# Fitting an antibody Fv to a VapC toxin

We begin with an antibody Fv that has no settled way of sitting on its target: the prediction cannot place it with any confidence. That target is a VapC family toxin from a type II toxin-antitoxin system in Arthrobacter.

Here is the target: MIYVDTSALAKIIVPERESEQLRRFFGTTENDRLATSHLTVVELHRTALRHPQVALTQTIASVLSHLNTTAMTQEIVNRAAALKPAALRALDAIHVATALEIRADLLVTYDRRMVEACQANNLEVVSPGAS

And here is the starting Fv: VH: EVQLQQSGPELVQPGASVKISCKTSGYNIIFTVMHWVKQSHGKSLEWIGGIFPVPDITSYKQSFKDKATLTVDKSSSTAYMELNSLTSEDSAVYYCATDLSLYWGQGTLVTVSA VL: DILLTQSPAILSVSPGERVSFSCRASQSISDYLHWFQQRINGSPRLLIEYASESISGIPSRFSGSGSGTDFTLTINSVESEDIADYYCQQNYQEPFTFGSGTKLEIK

Predicted structure:
């Protein structure tokens, strides 16, 4: 099970250089299930408002239809509230808590704070194509 | 092991259409791009277009926009290229290639007979 | 369209020699230049991506360099199995384009 956060899914929707390496990574992980959070749905649509030149609503729906989207249950909220370190931002805590709750083997992100959060919580993390 | 297996050679008459298949195995094409490339005898490679199954985008070189139609059947992991209104200038080997063309099909020879 | 000009059209060398293939773009393409090998009756094979980045499974004698408009593929010590056509390709801007190729021959 591979958890994919909003920053990684945004690269599938709006192509950047890392998008090609990310797509290669997904291609080579054919048998792994991809998962994310209902929070990601909100974050992606908020990101899309800043890119008016692309028909992003249908694009987002297409992308999300190929992932398992996890509801923000009370158990996830409780875990997120207790995650270390104390400086961890609330939205990052929800992503990490969701990944831990579904027992993801690794998390894919391009956000440095998310990388630090995963490391602090012993969750394997990758950013394909990033230095 | 990643494999792109294309359909076999086609011998067709002018004005006909042909549909070439490219079946993938060992690689998840859902989040990647499938490119199609033409190689005429004694000539270089020419990009026809590409298709992203997700987020469902297709791009064509302008000269192929009315000649080629790219589709993907996500459930079978098979990409297709249909060429219409064939002429002798369409006689070539056609390749599918995925990602940054890291993986290539074996090619499909299309011969348009007079 | 971005024109890729490859030179020379034919390279003829002896085994063990160092050879270089040139590719020039009609405008800057940053490092979005990729090198392919095509043996007779074979499919193209990716050798180098992004001007200089190696591909797993490609012999280390192959290397690439360049940025902007001028790019070079180098084979440090040519082997007989390297007889092939070599193409550069850009994906900086659609339509993606290939060079006309350089044929490598072994004396």
């Amino acid at each position: 099970m591979i958890y994919v956060d909003t920053s990684a899914l945004a690269k599938i929707i709006v192509p950047e250089r890392e998008s090609e390496q990310l797509r290669r990574f997904f291609g080579t992980t054919e048998n792994d299930r991809l998962a994310t959070s209902h929070l990601t749905v909100v974050e992606l649509h908020r990101t899309a408002l800043r890119h008016p030149q692309v028909a992003l609503t249908q694009t987002i729906a297409s992308v999300l239809s190929h992932l398992n989207t996890t509801a923000m249950t009370q158990e996830i909220v409780n875990r997120a509230a207790a995650l270390k370190p104390a400086a961890l931002r609330a939205l990052d805590a929800i992503h990490v808590a969701t990944a831990l709750e579904i027992r993801a083997d690794l998390l894919v992100t391009y956000d440095r704070r998310m990388v630090e959060a995963c490391q602090a919580n012993n969750l394997e993390v990758v950013s394909p194509g990033a230095s | 092991e990643v494999q792109l297996q294309q359909s076999g050679p086609e011998l067709v008459q002018p004005g006909a259409s042909v549909k070439i298949s490219c079946k993938t195995s060992g690689y998840n094409i859902i989040f990647t791009v499938m490119h199609w490339v033409k190689q005429s005898h004694g000539k270089s490679l020419e990009w026809i277009g590409g298709i992203f199954p997700v987020p469902d985008i297709t791009s064509y070189k302008q000269s192929f926009k009315d000649k080629a139609t790219l589709t993907v059947d996500k459930s079978s992991s098979t990409a297709y290229m249909e060429l219409n209104s064939l002429t002798s200038e369409d006689s070539a080997v056609y390749y599918c290639a995925t990602d940054l063309s890291l993986y290539w099909g074996q090619g499909t020879l299309v011969t348009v007979s007079a | 369209d971005i024109l890729l000009t490859q030179s020379p059209a034919i390279l003829s060398v002896s085994p063990g020699e160092r050879v270089s293939f040139s590719c020039r773009a009609s405008q800057s393409i940053s490092d979005y230049l990729h090198w392919f090998q095509q043996r007779i009756n074979g499919s193209p094979r990716l050798l180098i991506e992004y001007a200089s980045e190696s591909i797993s499974g490609i012999p280390s004698r192959f290397s690439g360099s360049g940025s902007g408009t001028d790019f070079t593929l180098t084979i440090n010590s040519v082997e007989s199995e390297d007889i092939a056509d070599y193409y550069c390709q850009q994906n900086y801007q659609e339509p993606f384009t290939f060079g006309s190729g350089t044929k490598l021959e072994i004396k």

Every structure and outcome we discuss is computed by a structure prediction model rather than measured, so real binding could be quite different. Binder residues are labelled heavy or light, and numbering runs sequentially along each chain. Each design is made from, and compared with, the best one so far, which we call the template.

## The CDR1 loops and CDR-H3

Our first design makes four edits together: heavy Y27F, N28H and I30V in CDR-H1, and heavy L100P in CDR-H3. With the starting Fv unplaced, we cannot say what the old residues touch.

The design ranks worse, and its position is still uncertain. The edits remove a hydroxyl, exchange an amide for a ring, shorten a side chain and constrain a backbone, but we cannot single out any one as the cause.

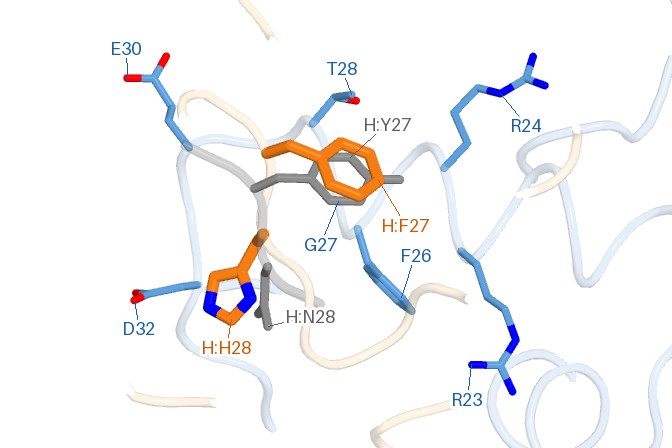
Heavy N28H and Y27F are shown with target residues including R23, F26, G27 and T28, with old side chains gray, new ones orange and the target's residues blue. In every panel, a dashed line is a polar contact in that particular model; some don't hold up in repeat predictions, and the text doesn't count them.

Next comes heavy T32E, which replaces a small polar residue in CDR-H1 with a longer, negatively charged one. Again, the old residue has no partner we can trust.

This edit is predicted to be harmful. No dependable arrangement emerges, so there are no contacts to explain why.

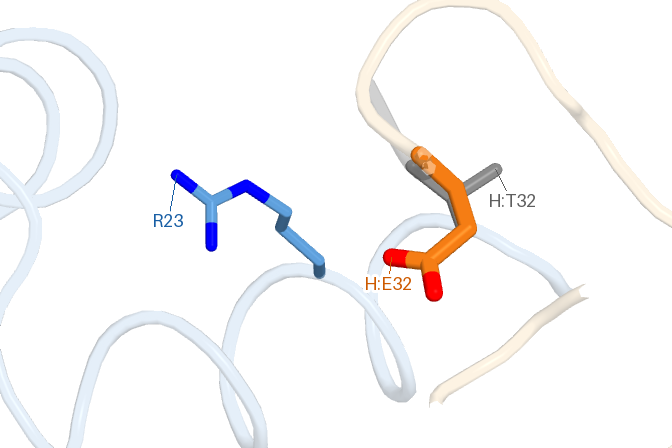
Heavy T32E is shown with target R23.

Over in CDR-L1, light D31L trades an aspartate, whose contacts are also unknown, for a hydrophobic side chain of similar shape.

The result ranks worse, and the Fv remains unplaced. Perhaps the negative charge is useful, but we have no reliable interface in which to check. The starting design is still our template.

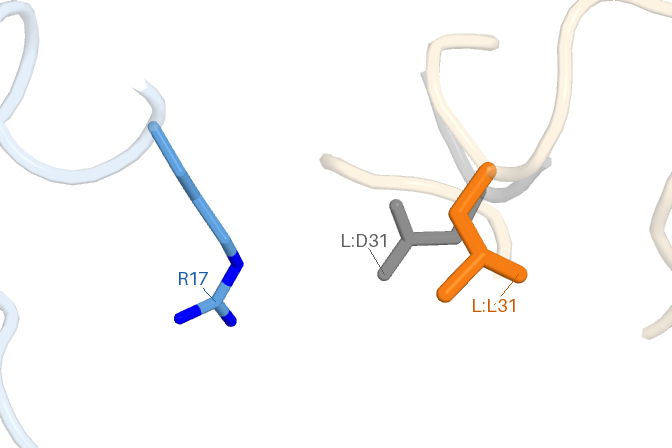
Light D31L is shown with target R17.

## CDR-H2 and CDR-H1

Now consider heavy P55S in CDR-H2. A proline with no assignable contacts gives way to serine, which is small, polar and less restrictive of the backbone.

This design ranks far better and becomes the template. We now have an interface to read, yet heavy S55 only grazes target T59 and S62. Such light contact hardly accounts for so large a gain. More likely, removing the proline lets the loop take a shape that suits the target.

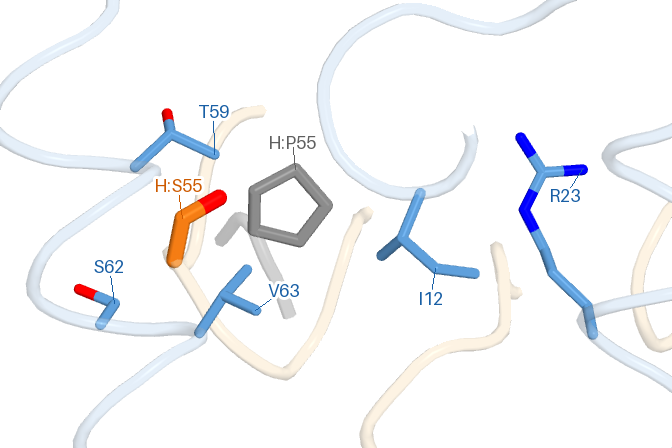
Heavy P55S is shown with target I12, R23, T59, S62 and V63.

On that template, heavy V33I adds one carbon to a CDR-H1 valine that just reaches target R23.

The edit is predicted to be helpful, and we carry it forward. Heavy I33 now rests against target R23. Arginine has a hydrocarbon stem beneath its charged tip, and a slightly longer hydrophobic neighbour probably fills the space beside it better.

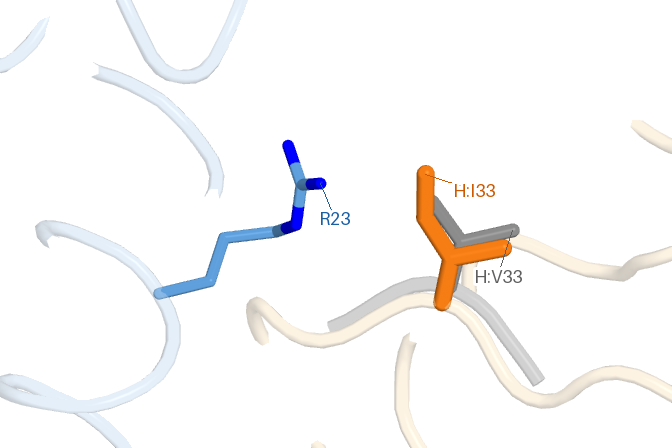
Heavy V33I is shown with target R23.

One position earlier, heavy T32N puts an amide in place of a threonine that brushes the same target arginine.

The design ranks far worse, so threonine stays. Heavy N32 lies against target R23 and hydrogen-bonds to its backbone, while heavy I30 gains contact with target N31. These contacts do not explain the drop, which reminds us that an added hydrogen bond is no guarantee of a better design.

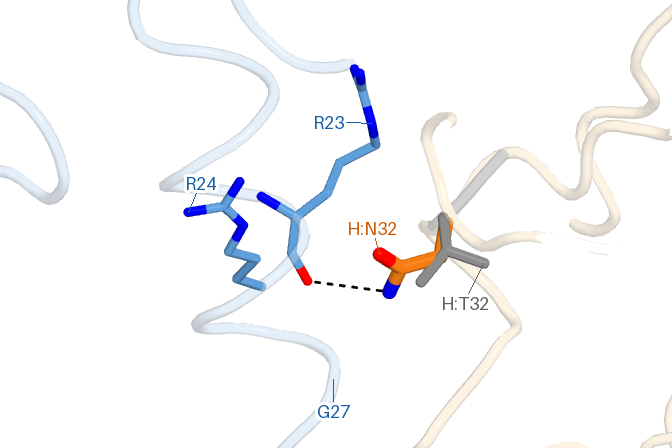
Heavy T32N is shown with target R23, R24 and G27.

## CDR-H3 and CDR-H2

Heavy D99G removes a side chain from CDR-H3. In the template, this aspartate leans on target R23 and forms a salt bridge with it.

Removing it is predicted to be harmful, and the template stands. The backbones of heavy G99 and heavy F31 now hydrogen-bond to target R24 and R23, respectively, and heavy L100 meets target E20. Gone are the salt bridge and the hydrogen bonds from heavy S101 to target R24 and from light Y50 to target E20. Those losses may outweigh the gains, even though light E49 no longer sits close to the like charge of target E20.

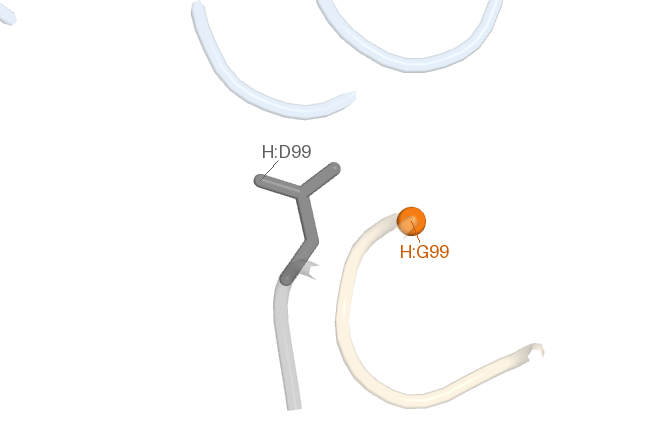
Heavy D99G is shown with the old binder laid onto the new pose and no target residue near enough to draw.

Back in CDR-H2, heavy F52 packs against target I12. The edit heavy F52L keeps the position hydrophobic but gives up the aromatic ring.

Leucine ranks worse. It scarcely reaches target I12, and although the backbone of heavy V54 gains a hydrogen bond to target S62, the smaller side chain probably leaves this hydrophobic spot underfilled.

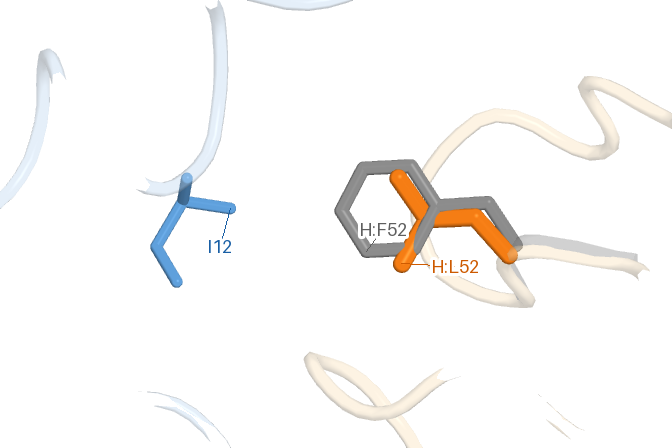
Heavy F52L is shown with target I12.

Further along the loop, heavy I57L moves the branch point of a side chain that only skims target T59.

This edit is predicted to be harmless: the design ranks about the same, and we keep the template. Leucine skims target T59 too, so side-chain shape may matter little at such a glancing contact.

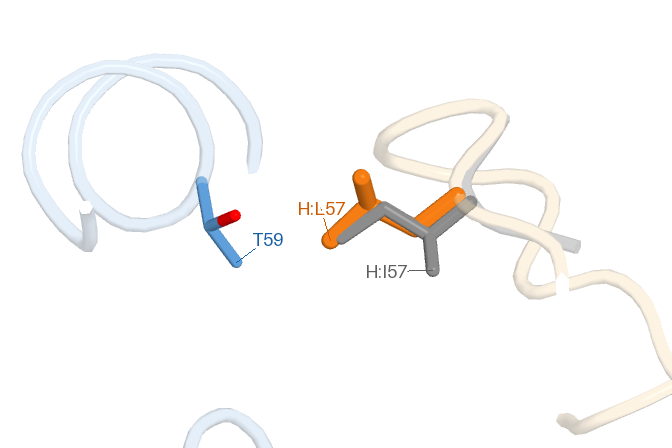
Heavy I57L is shown with target T59.

## Around target R17, E20 and R24

In CDR-L2, light Y50 lies against target R17 and hydrogen-bonds to target E20. Light Y50E replaces it with an acid, near one target residue of each charge.

The design ranks worse. Light E50 makes only faint contact with target R17, with no salt bridge, and the hydrogen bond to target E20 disappears. Elsewhere, the heavy V54 backbone bonds to target S62 and heavy D99 meets target E20. Tyrosine seems to suit this spot because its ring serves one neighbour and its hydroxyl the other.

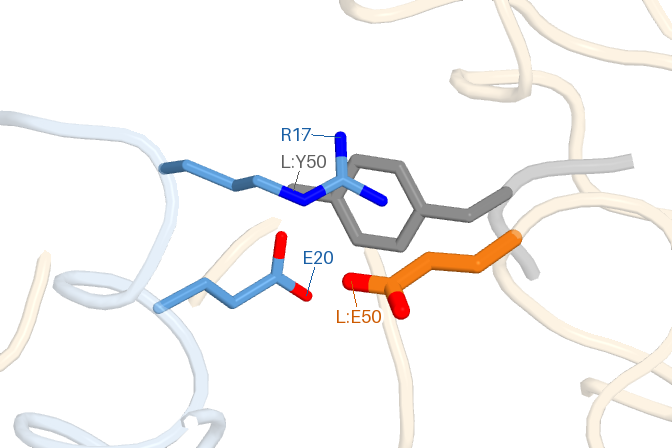
Light Y50E is shown with target R17 and E20.

Heavy S101D introduces an acid into CDR-H3, where the serine hydrogen-bonds to target R24.

This design ranks about level with the template, which is retained. Heavy D101 forms a salt bridge with target R24 and packs against both it and target E20, bringing two negative charges close together. Attraction and repulsion plausibly cancel.

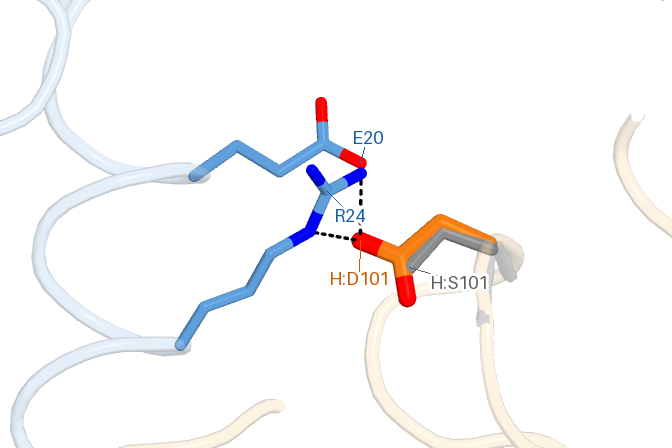
Heavy S101D is shown with target E20 and R24.

## The loops around target I12 to R24

The next design combines heavy T32N, P53V and D99G with light D31E. In the template, heavy T32 brushes target R23, heavy P53 has no consistent partner, heavy D99 forms its salt bridge with target R23, and light D31 forms one with target R17.

Together they rank better, and all four enter the template, although heavy T32N and D99G each ranked worse alone. Heavy N32 again bonds to the backbone of target R23, and the heavy G99 backbone to target R24. Light E31 keeps the salt bridge, while heavy V53 still has no steady contact. Heavy I30 reaches target N31, and target R23 gains packing from heavy F52 and a hydrogen bond from the heavy F31 backbone.

As with heavy D99G alone, heavy S101 and light Y50 lose their hydrogen bonds to target R24 and E20, and light E49 is no longer close to target E20. Losing another CDR-H2 proline may help the loops settle together, but we cannot credit any single edit.

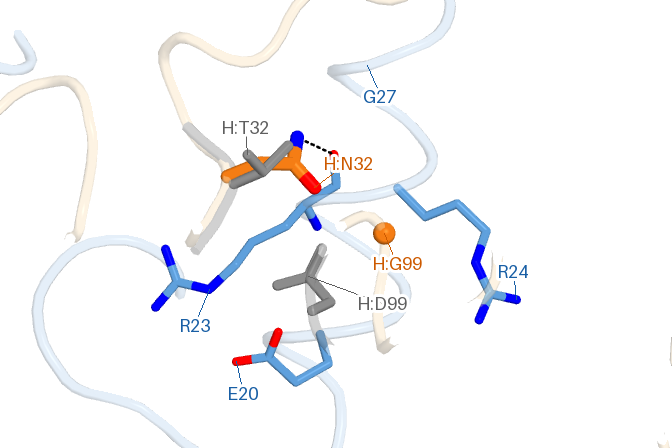
Heavy T32N and D99G are shown with target E20, R23, R24 and G27.

Heavy F52L now returns in a different setting, where the phenylalanine ring contacts target I12, R23 and T59.

Once more the edit is predicted to be harmful, and we keep the ring. Leucine only grazes target I12 and R23 and loses target T59. In both settings, it appears too small for the space.

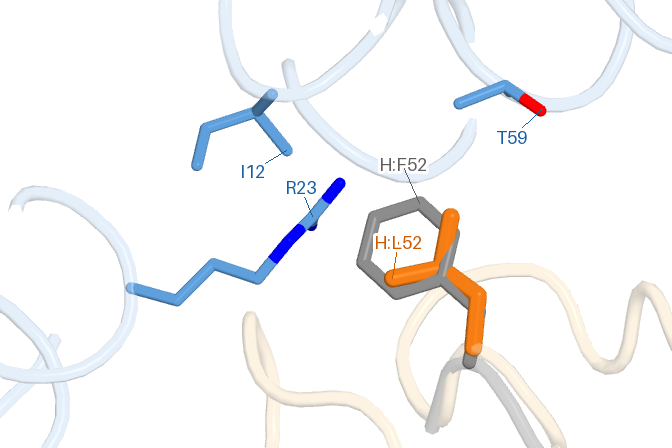
Heavy F52L is shown with target I12, R23 and T59.

Heavy L100G takes away a CDR-H3 leucine that rests on target E20, leaving two glycines in a row.

The design ranks better and becomes the template. Heavy G100 makes only slight contact with target E20 and R24. A bulky hydrophobic group may be a poor neighbour for these charges, or the loop may benefit from glycine's freedom; the contacts cannot tell us which.

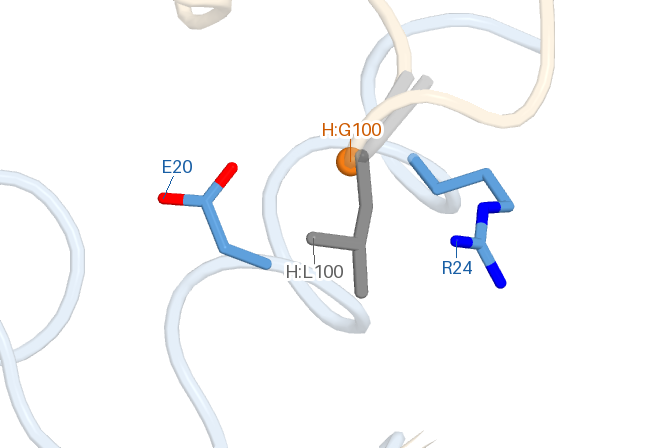
Heavy L100G is shown with target E20 and R24.

## The whole interface

That design is the best overall, and it ranks far better than the start, with a confidently predicted interface. It carries heavy T32N, V33I, P53V, P55S, D99G and L100G, plus light D31E.

Here is its sequence: VH: EVQLQQSGPELVQPGASVKISCKTSGYNIIFNIMHWVKQSHGKSLEWIGGIFVVSDITSYKQSFKDKATLTVDKSSSTAYMELNSLTSEDSAVYYCATGGSLYWGQGTLVTVSA VL: DILLTQSPAILSVSPGERVSFSCRASQSISEYLHWFQQRINGSPRLLIEYASESISGIPSRFSGSGSGTDFTLTINSVESEDIADYYCQQNYQEPFTFGSGTKLEIK

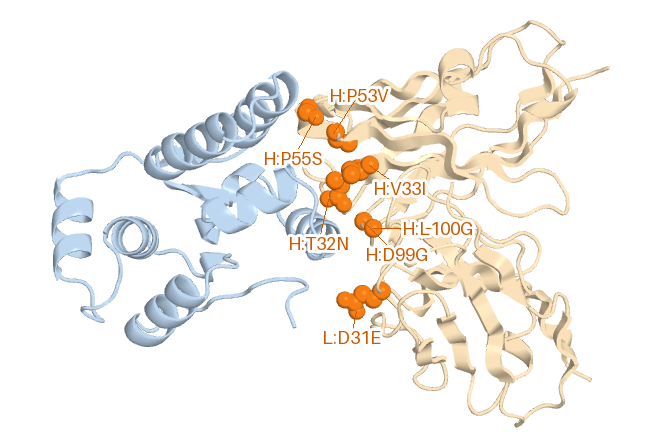
The whole final complex is shown with the target pale blue, the binder pale orange and the side chains that differ from the start as orange spheres.

So what does this target want? The predictions favor an aromatic and hydrophobic centre from the heavy chain. Heavy F31, never edited here, nestles among target I12, F26, L34, V63, H66 and L67, with heavy V54 covering target S62, V63 and H66. Phenylalanine is preferred to leucine at heavy 52, and isoleucine to valine at heavy 33, against target R23. Alongside, heavy Y27, N28 and I30 supply packing and hydrogen bonds around target G27 to N31.

On the charged side, the modelled interface uses light-chain acids and tyrosines. Light E31 and E53 pair with target R17, light Y32 and Y50 lie against it, and light E49 pairs with target R24. Extra acids near target E20 bring no predicted benefit, and one that displaces light Y50 is best avoided.

Finally, the predictions favor small residues at particular loop positions: serine over proline at heavy 55, and glycine over leucine at heavy 100. They favor heavy N32 and G99 only as part of the set with heavy V53 and light E31, so avoid making either edit alone.